# Design review: a minibinder for molybdopterin synthase

The target was the catalytic subunit of an archaeal molybdopterin synthase.

Target sequence: MLPPGVYKKGSIDFLDIYREVITSLPREAGSVLTFIGVTKAFGLKEVKKLEMESYEELANSAIAEICKEVEEKYNVFLVRIYHLIGEFEVGEPLVFVVVVSRSRKEGLDALKEAIERYKSEPALWKKEIYLDDSYQWISHA

Starting binder sequence: MRIILINSKGRVVLVVYQQETGLYLVHVLKKGSSYAFWADSEELEEVIKEKKEKGYKEIWRKEDR

Predicted complex (target, then binder):
Amino acid sequence: MLPPGVYKKGSIDFLDIYREVITSLPREAGSVLTFIGVTKAFGLKEVKKLEMESYEELANSAIAEICKEVEEKYNVFLVRIYHLIGEFEVGEPLVFVVVVSRSRKEGLDALKEAIERYKSEPALWKKEIYLDDSYQWISHA
Amino acid sequence: MRIILINSKGRVVLVVYQQETGLYLVHVLKKGSSYAFWADSEELEEVIKEKKEKGYKEIWRKEDR
Repeated sequence: MLPPGVYKKGSIDFLDIYREVITSLPREAGSVLTFIGVTKAFGLKEVKKLEMESYEELANSAIAEICKEVEEKYNVFLVRIYHLIGEFEVGEPLVFVVVVSRSRKEGLDALKEAIERYKSEPALWKKEIYLDDSYQWISHA
Repeated sequence: MRIILINSKGRVVLVVYQQETGLYLVHVLKKGSSYAFWADSEELEEVIKEKKEKGYKEIWRKEDR
């Protein structure tokens, strides 16, 4: 299974990761939860496209730490976060989060924390480019 | 313009320039409590000086294309 972290758009396929998770479930698993973040049509203005950047070494380290800590805190089997970098049009997927747990209760808590933390802790940022070709840098995912 | 500073403990400061306002957004990447604040160029210079005195190093910088 690919390590959690940042990946260039087109270098990984979220469906392949999902398939690997489903085919390797622990016998005690009762829940697989997924989140896919997509490029919104509206940020500060109506968005034409989005450019995701990262400092990969630091972002990968932070994402790996989040996954490990959330797994331990909620006693779940697996937490993985895969964030894409590159250029995105409205509606395109940016991030895939997966949680495998015994039950949905602790799985939902784990998923919520994983999502909250990947948005602000890793060295990930984005350039929103608007319909008038103006742009704004956003210092988080 | 984007700037990254890091200290010996792995704490990260990300600075981004905001074209529309002419200001910088300084984002402190802190586990569990990240925060951000605005600075003009003079205030940013002071922030960077203070961070360097506390052991931060600039490890990366990139201009807009």

All structures and binding outcomes here were computed predictions, with no affinity measurements behind them.

## 1. Q19M/W60F/D64T

Binder Q19 hydrogen-bonded to target Y135, W60 rested against target Y55 and W125, and D64 grazed target Y135 and W137. The variant brought a large predicted loss. No reliable complex emerged; removing the amide or shrinking the aromatic ring could each have contributed.

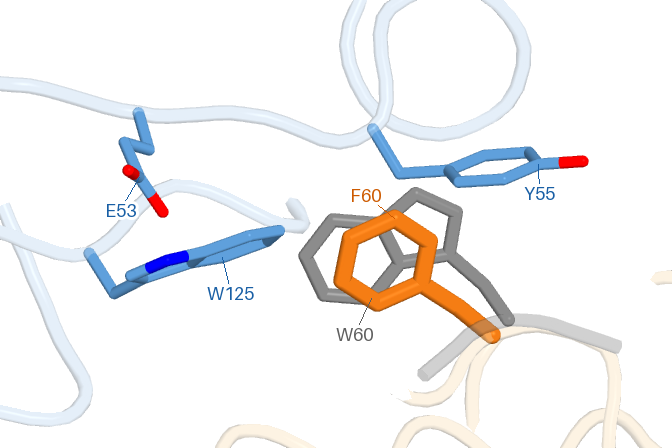
W60F near target E53, Y55 and W125, overlaid on the baseline pose, with the old side chain gray, the new one orange and target residues blue. Dashes in these pictures mark polar contacts in a single prediction; the text counts only contacts that most of the models share.

## 2. L14F/K31M/S34A

Binder L14 lay against target W125 and S139, K31 formed salt bridges with target E65 and E69, and S34 hydrogen-bonded to the target's S120 backbone. Predicted binding was greatly reduced, and the binder's placement became uncertain. Lost polar bonds or crowding by phenylalanine might have been responsible.

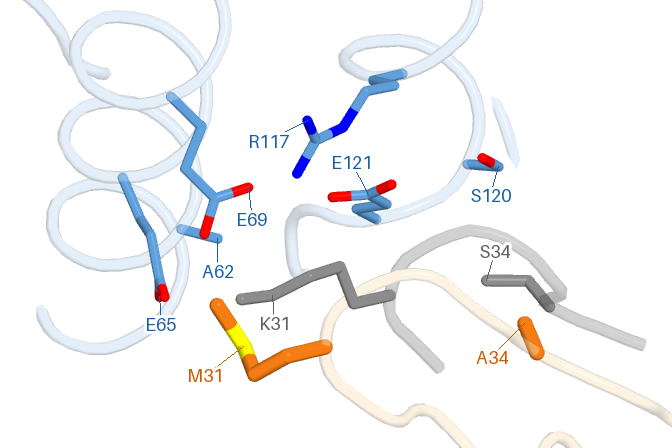
K31M/S34A with target E65, E69, R117, S120 and E121.

## 3. Q18H/E20R

Q18, on the binder's second strand, hydrogen-bonded to target Q136, while loop residue E20 only brushed target K45, Y130, S134 and Y135. This variant was predicted to bind far more weakly. Without a dependable pose, the contacts offered no explanation.

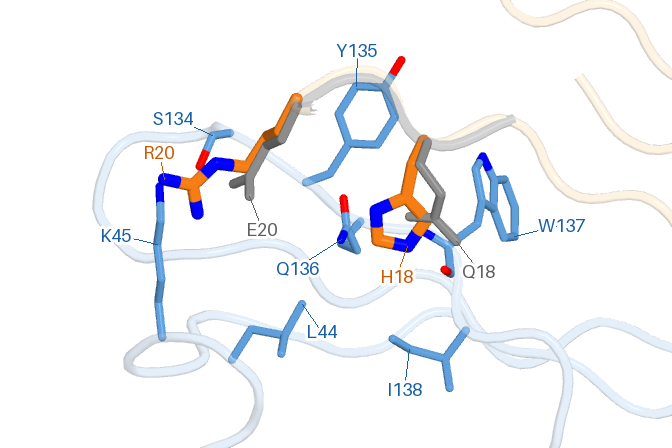
Q18H/E20R overlaid on the baseline pose, near target K45, Y135, Q136 and W137.

## 4. R2K

On the binder's first strand, R2 formed a salt bridge with target E53 and lay against target W125 and W137. The replacement gave a large predicted gain and became the baseline.

K2 kept those contacts. Binder L14, V16 and Q18 newly reached target A123, W125 and Y135, respectively, although binder I6 left target L58, I59 left target Y55, and H27 lost its bond to the target's S139 backbone. Lysine's smaller charged group may have let the neighboring strand settle more closely.

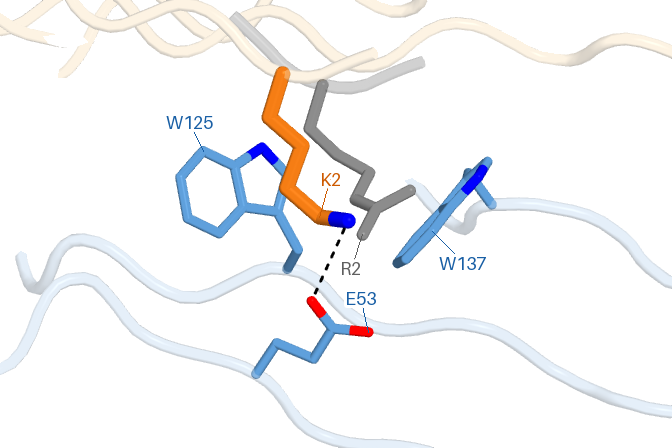
R2K with target E53, W125 and W137.

## 5. V16A/H27Q/W38Y

Binder V16 contacted target W125 and W137, H27 touched target S139 and hydrogen-bonded to the H140 backbone, and W38 skimmed target Q136 and W137. Predicted binding was reduced.

Q27 preserved histidine's contacts and Y38 hydrogen-bonded to target Q136, but A16 had no lasting contact. The pose shifted, separating binder K2 from both target tryptophans. Thinner hydrophobic cover over those rings was a plausible cause.

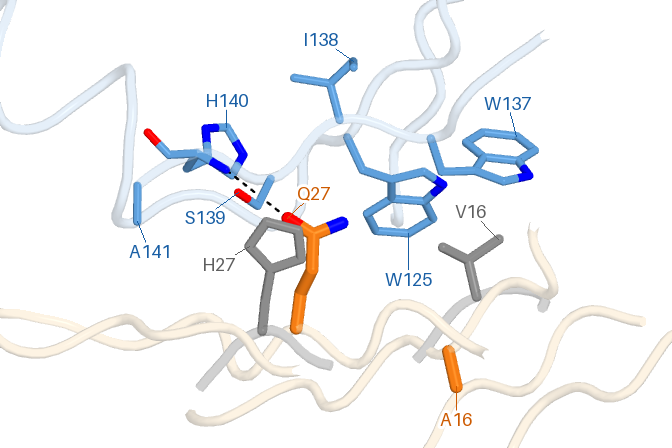
V16A/H27Q with target W125, W137, S139 and H140.

## 6. E20M

In the baseline, binder loop residue E20 leaned on target Y135. Methionine produced a predicted loss. It touched the same tyrosine, so the contacts left the difference unexplained.

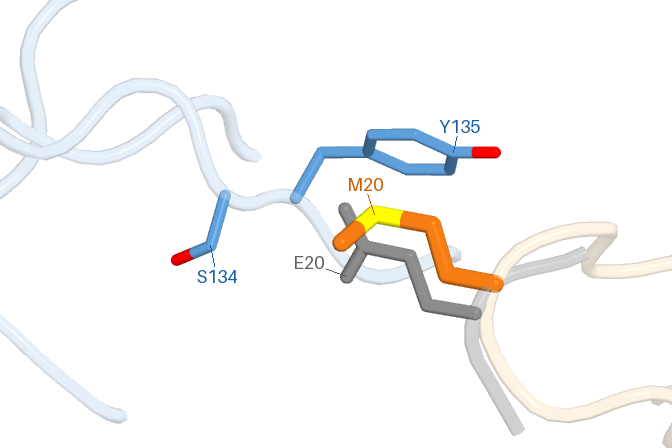
E20M beside target S134 and Y135.

## 7. Q18L/W38A

Binder Q18 lay against target Y135 and W137 and hydrogen-bonded to their backbone, whereas W38 made only glancing contact with target Q136 and W137. A large predicted loss followed, with no credible pose. Leucine could not supply glutamine's hydrogen bonds, and removing the tryptophan might also have disturbed the binder's fold.

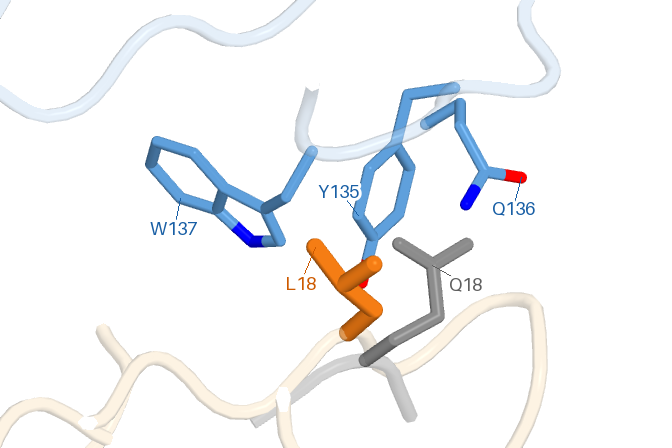
Q18L overlaid on the baseline pose, with target Y135, Q136 and W137.

## 8. K2R/R61P

Binder K2 engaged target E53, W125 and W137, while R61, on the fifth strand, had no persistent target contact. The variant was predicted to bind much more weakly and could not be placed reliably. Arginine at position 2 had already fared poorly against lysine, and proline may have added a distortion of the strand.

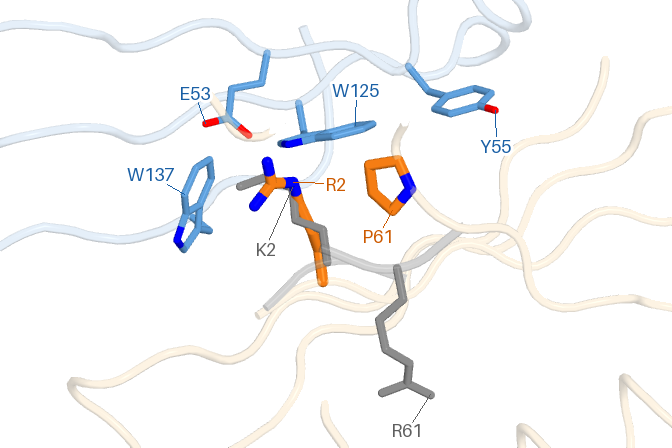
K2R/R61P with target E53, Y55, W125 and W137.

## 9. E20W/H27L/S34Y

Binder E20 touched target Y135, while H27 and S34 hydrogen-bonded to the target backbone at H140 and S120. Predicted binding was sharply reduced, leaving no well-defined complex. Added aromatic bulk and the removal of polar partners for the backbone were both possible causes.

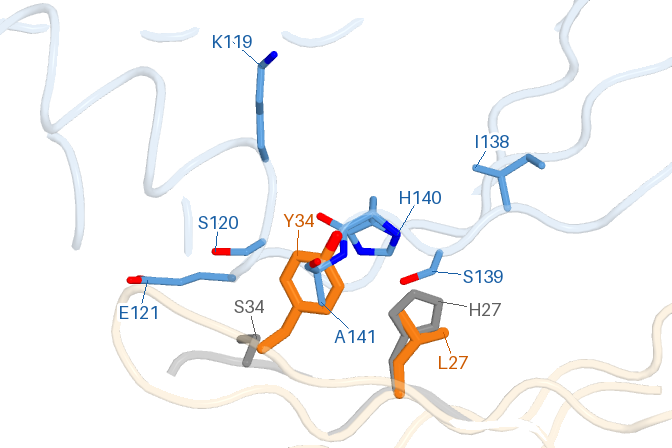
H27L/S34Y overlaid on the baseline pose, near target S120, S139 and H140.

## 10. L14S/L29K

Binder L14 covered target A123 and W125, and L29, on the third strand, also met A123. Predicted binding was essentially unchanged, and the baseline was retained.

S14 still touched target W125, while K29 hydrogen-bonded to the backbone of target S120 and P122. New polar bonds may have offset the lost hydrophobic contact.

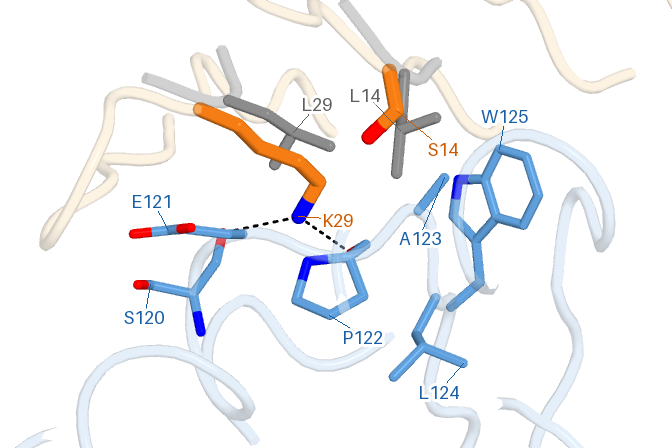
L14S/L29K with target S120, P122, A123 and W125.

## 11. V12A/H27Q

Binder V12 sat against target L58; H27 touched target S139 and hydrogen-bonded to the H140 backbone. The variant was predicted to bind more tightly, and both replacements entered the baseline.

A12 scarcely reached target L58, which binder I6 now contacted. Q27 kept histidine's contacts and added a hydrogen bond to the target's L124 backbone. Its flexible amide may have bridged these target segments well, though the rearrangement around L58 could equally have mattered, and H27Q had accompanied a predicted loss in variant 5.

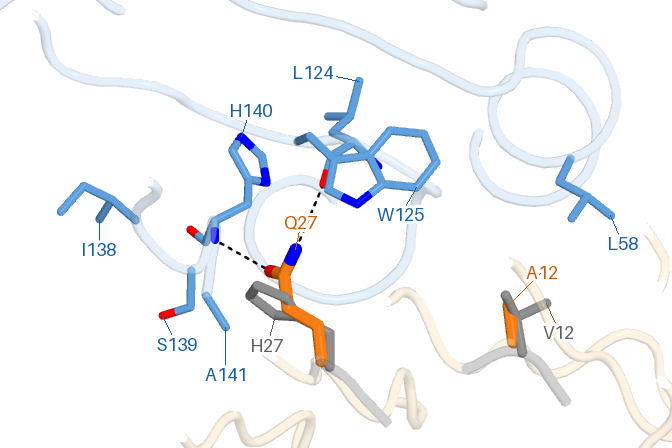
V12A/H27Q with target L58, L124, S139 and H140.

## 12. K2I/K31H

Binder K2 paired with target E53 beside the tryptophans, and K31 paired with target E69 while lying near the like-charged target R117. The result was a large predicted loss with no trustworthy pose. Neither isoleucine nor a mostly neutral histidine was likely to sustain those salt bridges.

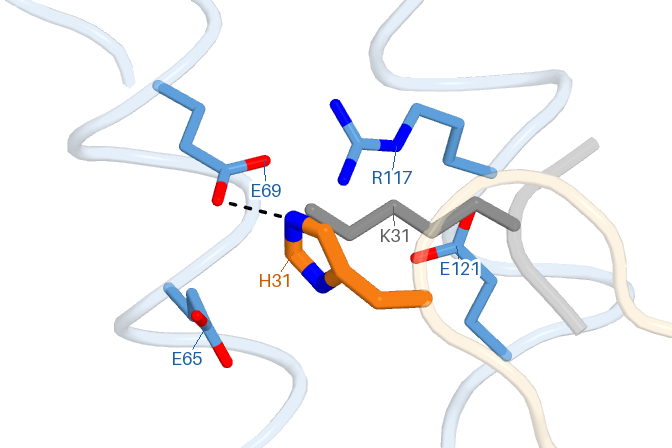
K31H with target E65, E69, R117 and E121.

## 13. Q19P

Binder Q19 now made only marginal contact with target Y135. Proline left predicted binding about level and was not carried forward. P19 was similarly peripheral, and binder Q18 lost its packing against target W137. The loop apparently tolerated a more rigid residue.

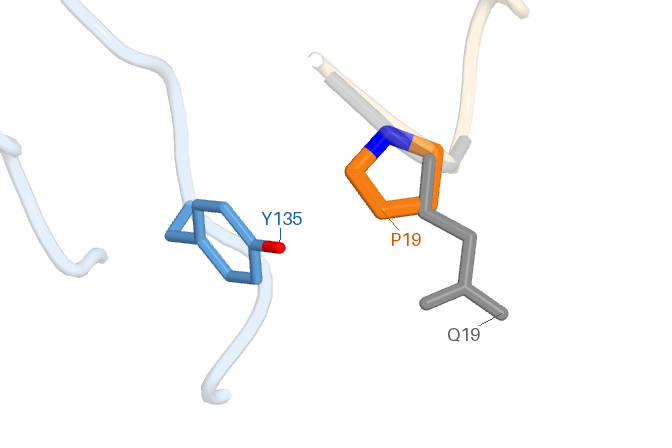
Q19P beside target Y135.

## 14. I4A/Q18R

Binder I4 nestled among target Y55, L58 and W125, and Q18 hydrogen-bonded to the target backbone at Y135 and W137. Predicted binding was greatly reduced, and no convincing complex formed. Alanine may have underfilled the hydrophobic patch, or arginine may have fitted glutamine's site poorly.

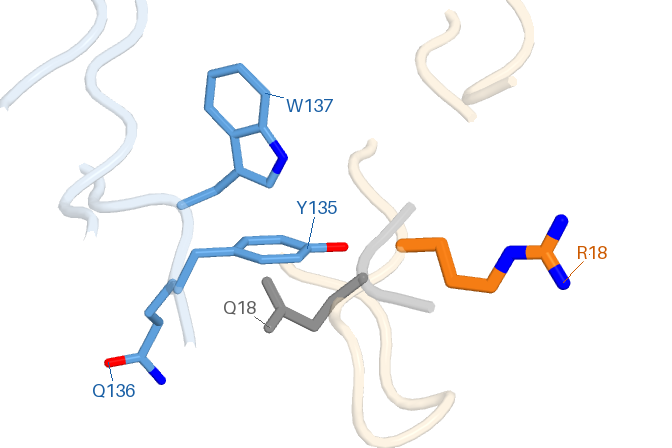
Q18R with target Y135, Q136 and W137.

## 15. I3W/L14Y/I59L

Binder L14 contacted target A123 and W125, while I3 grazed target W125 and I59 grazed target Y55 and L58. The variant showed a large predicted loss.

W3 and L59 remained peripheral, Y14 kept target W125 but lost A123, and binder I6 left target L58. The larger rings might have disturbed the fit, but these modest contact changes did not explain the size of the loss.

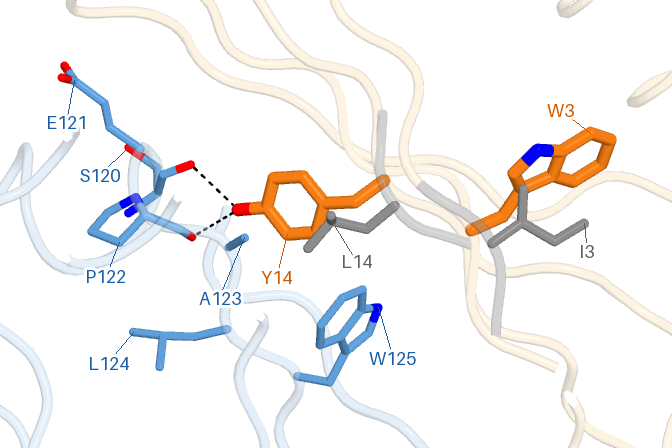
I3W/L14Y with target A123, L124 and W125.

## 16. I3R

On the binder's first strand, I3 had only slight contact with target W125. With arginine there, the binder was predicted to bind far more weakly.

R3 found no stable target partner. New contacts appeared, including a salt bridge from binder R11 to target E65, but binder K2 left target W125 and W137, and I4 left target Y55. Isoleucine may therefore have helped hold its strand neighbors in position.

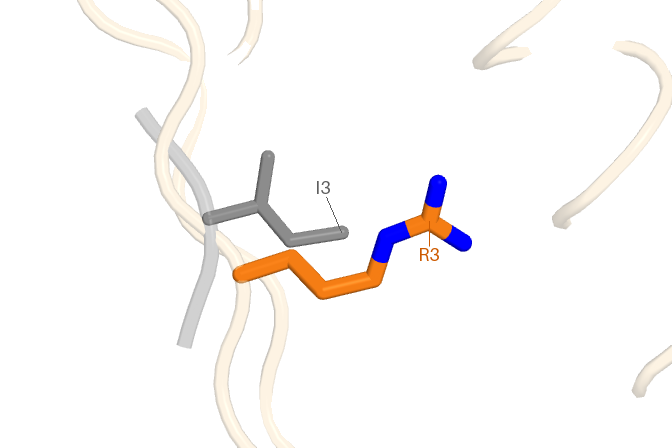
I3R, with no target residue near enough to be drawn.

## 17. L14V/E20I/K30H

Binder L14 rested on target A123 and W125, E20 hydrogen-bonded to target Y135, and K30 brushed target E121. A large predicted loss resulted, with the pose unresolved. Isoleucine could not reproduce glutamate's hydrogen bond, and valine may have been too short, but no replacement was isolated.

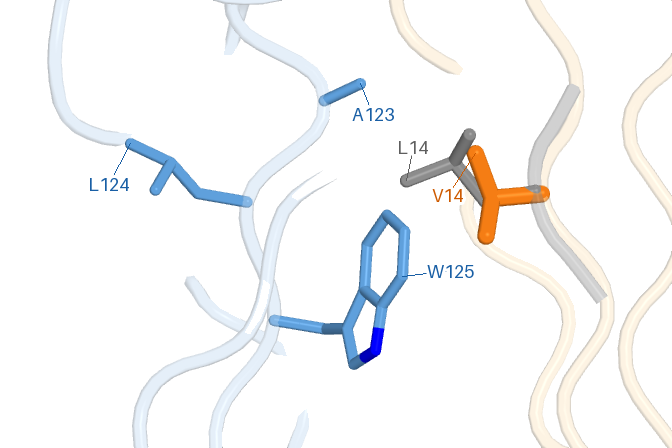
L14V with target A123, L124 and W125.

## 18. I4S/L14K/I59L

Binder I4 and L14 together covered target Y55, L58, A123 and W125, with binder I59 at the patch's edge. Predicted binding was severely reduced, and no reliable placement remained. Polar and charged side chains probably suited this largely hydrophobic surface poorly.

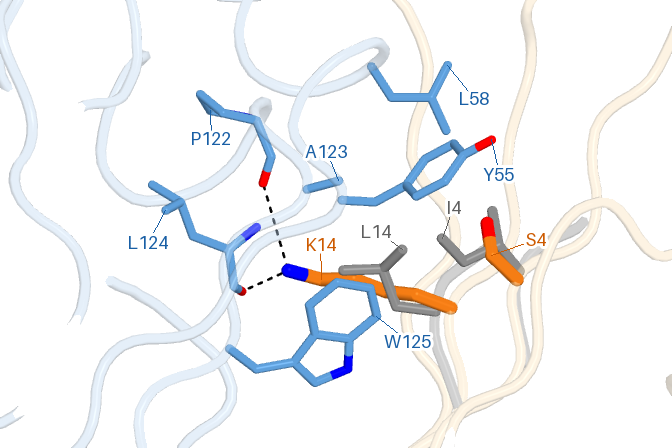
I4S/L14K with target Y55, L58, A123 and W125.

## 19. I4V/E20D/S34D

Binder I4 contacted target Y55, L58 and W125, E20 hydrogen-bonded to target Y135, and S34 to the target's S120 backbone. Predicted binding was improved, and the variant became the baseline.

V4 retained target Y55 and W125, D20 only grazed target Y135, and D34 touched target S120 without the hydrogen bond. Elsewhere, the backbone of binder V15 gained a hydrogen bond to target W125, Q18 met target Q136, and I59 regained target Y55. A subtle reseating may have outweighed the lost contacts, though no single replacement could be credited.

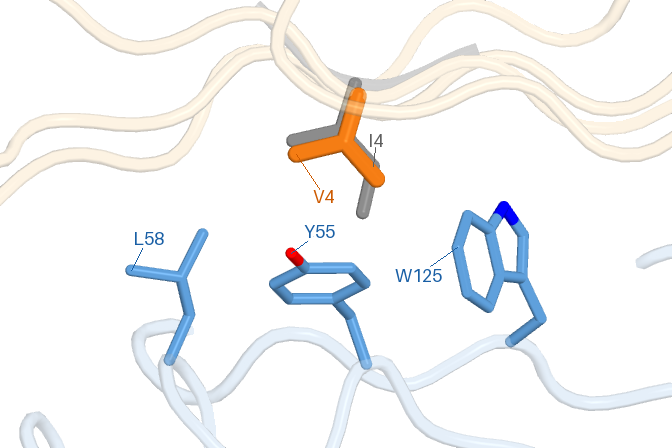
I4V with target Y55, L58 and W125.

## The final design and what the predictions favored

Variant 19 was the best overall. It carried R2K/I4V/V12A/E20D/H27Q/S34D, had a confidently modelled interface, and was predicted to bind far more tightly than the start.

Final binder sequence: MKIVLINSKGRAVLVVYQQDTGLYLVQVLKKGSDYAFWADSEELEEVIKEKKEKGYKEIWRKEDR

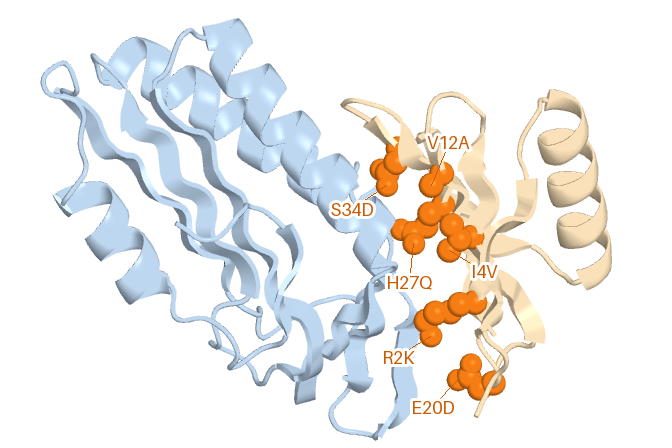
The final complex, with the target pale blue, the binder pale orange and side chains differing from the start as orange spheres.

The predictions favored compact aliphatic side chains over the target's hydrophobic surface at Y55, L58, A123, W125 and W137. Binder V4, I6, L14 and V16 supplied these, supported by L25, L29, I59 and the aromatic W60. The clearest single preference was lysine over arginine at binder position 2, where its charge met target E53 and its hydrocarbon chain could lie against the tryptophans.

Around that core, the favored design used glutamines at binder positions 18 and 27 to hydrogen-bond to the target backbone, and K31 to pair with target E69. Every variant replacing Q18 lost heavily in predicted binding, although each carried another replacement. An acidic residue appeared preferable at binder position 20, while A12, Q27, V4 and D34 were supported only in combinations.

The predictions argued against arginine at binder position 3 and methionine at 20. Less directly, they discouraged alanine or serine at 4, alanine at 16, aromatic rings at 14, proline within a strand, and removal of the positive charges at 2 and 31.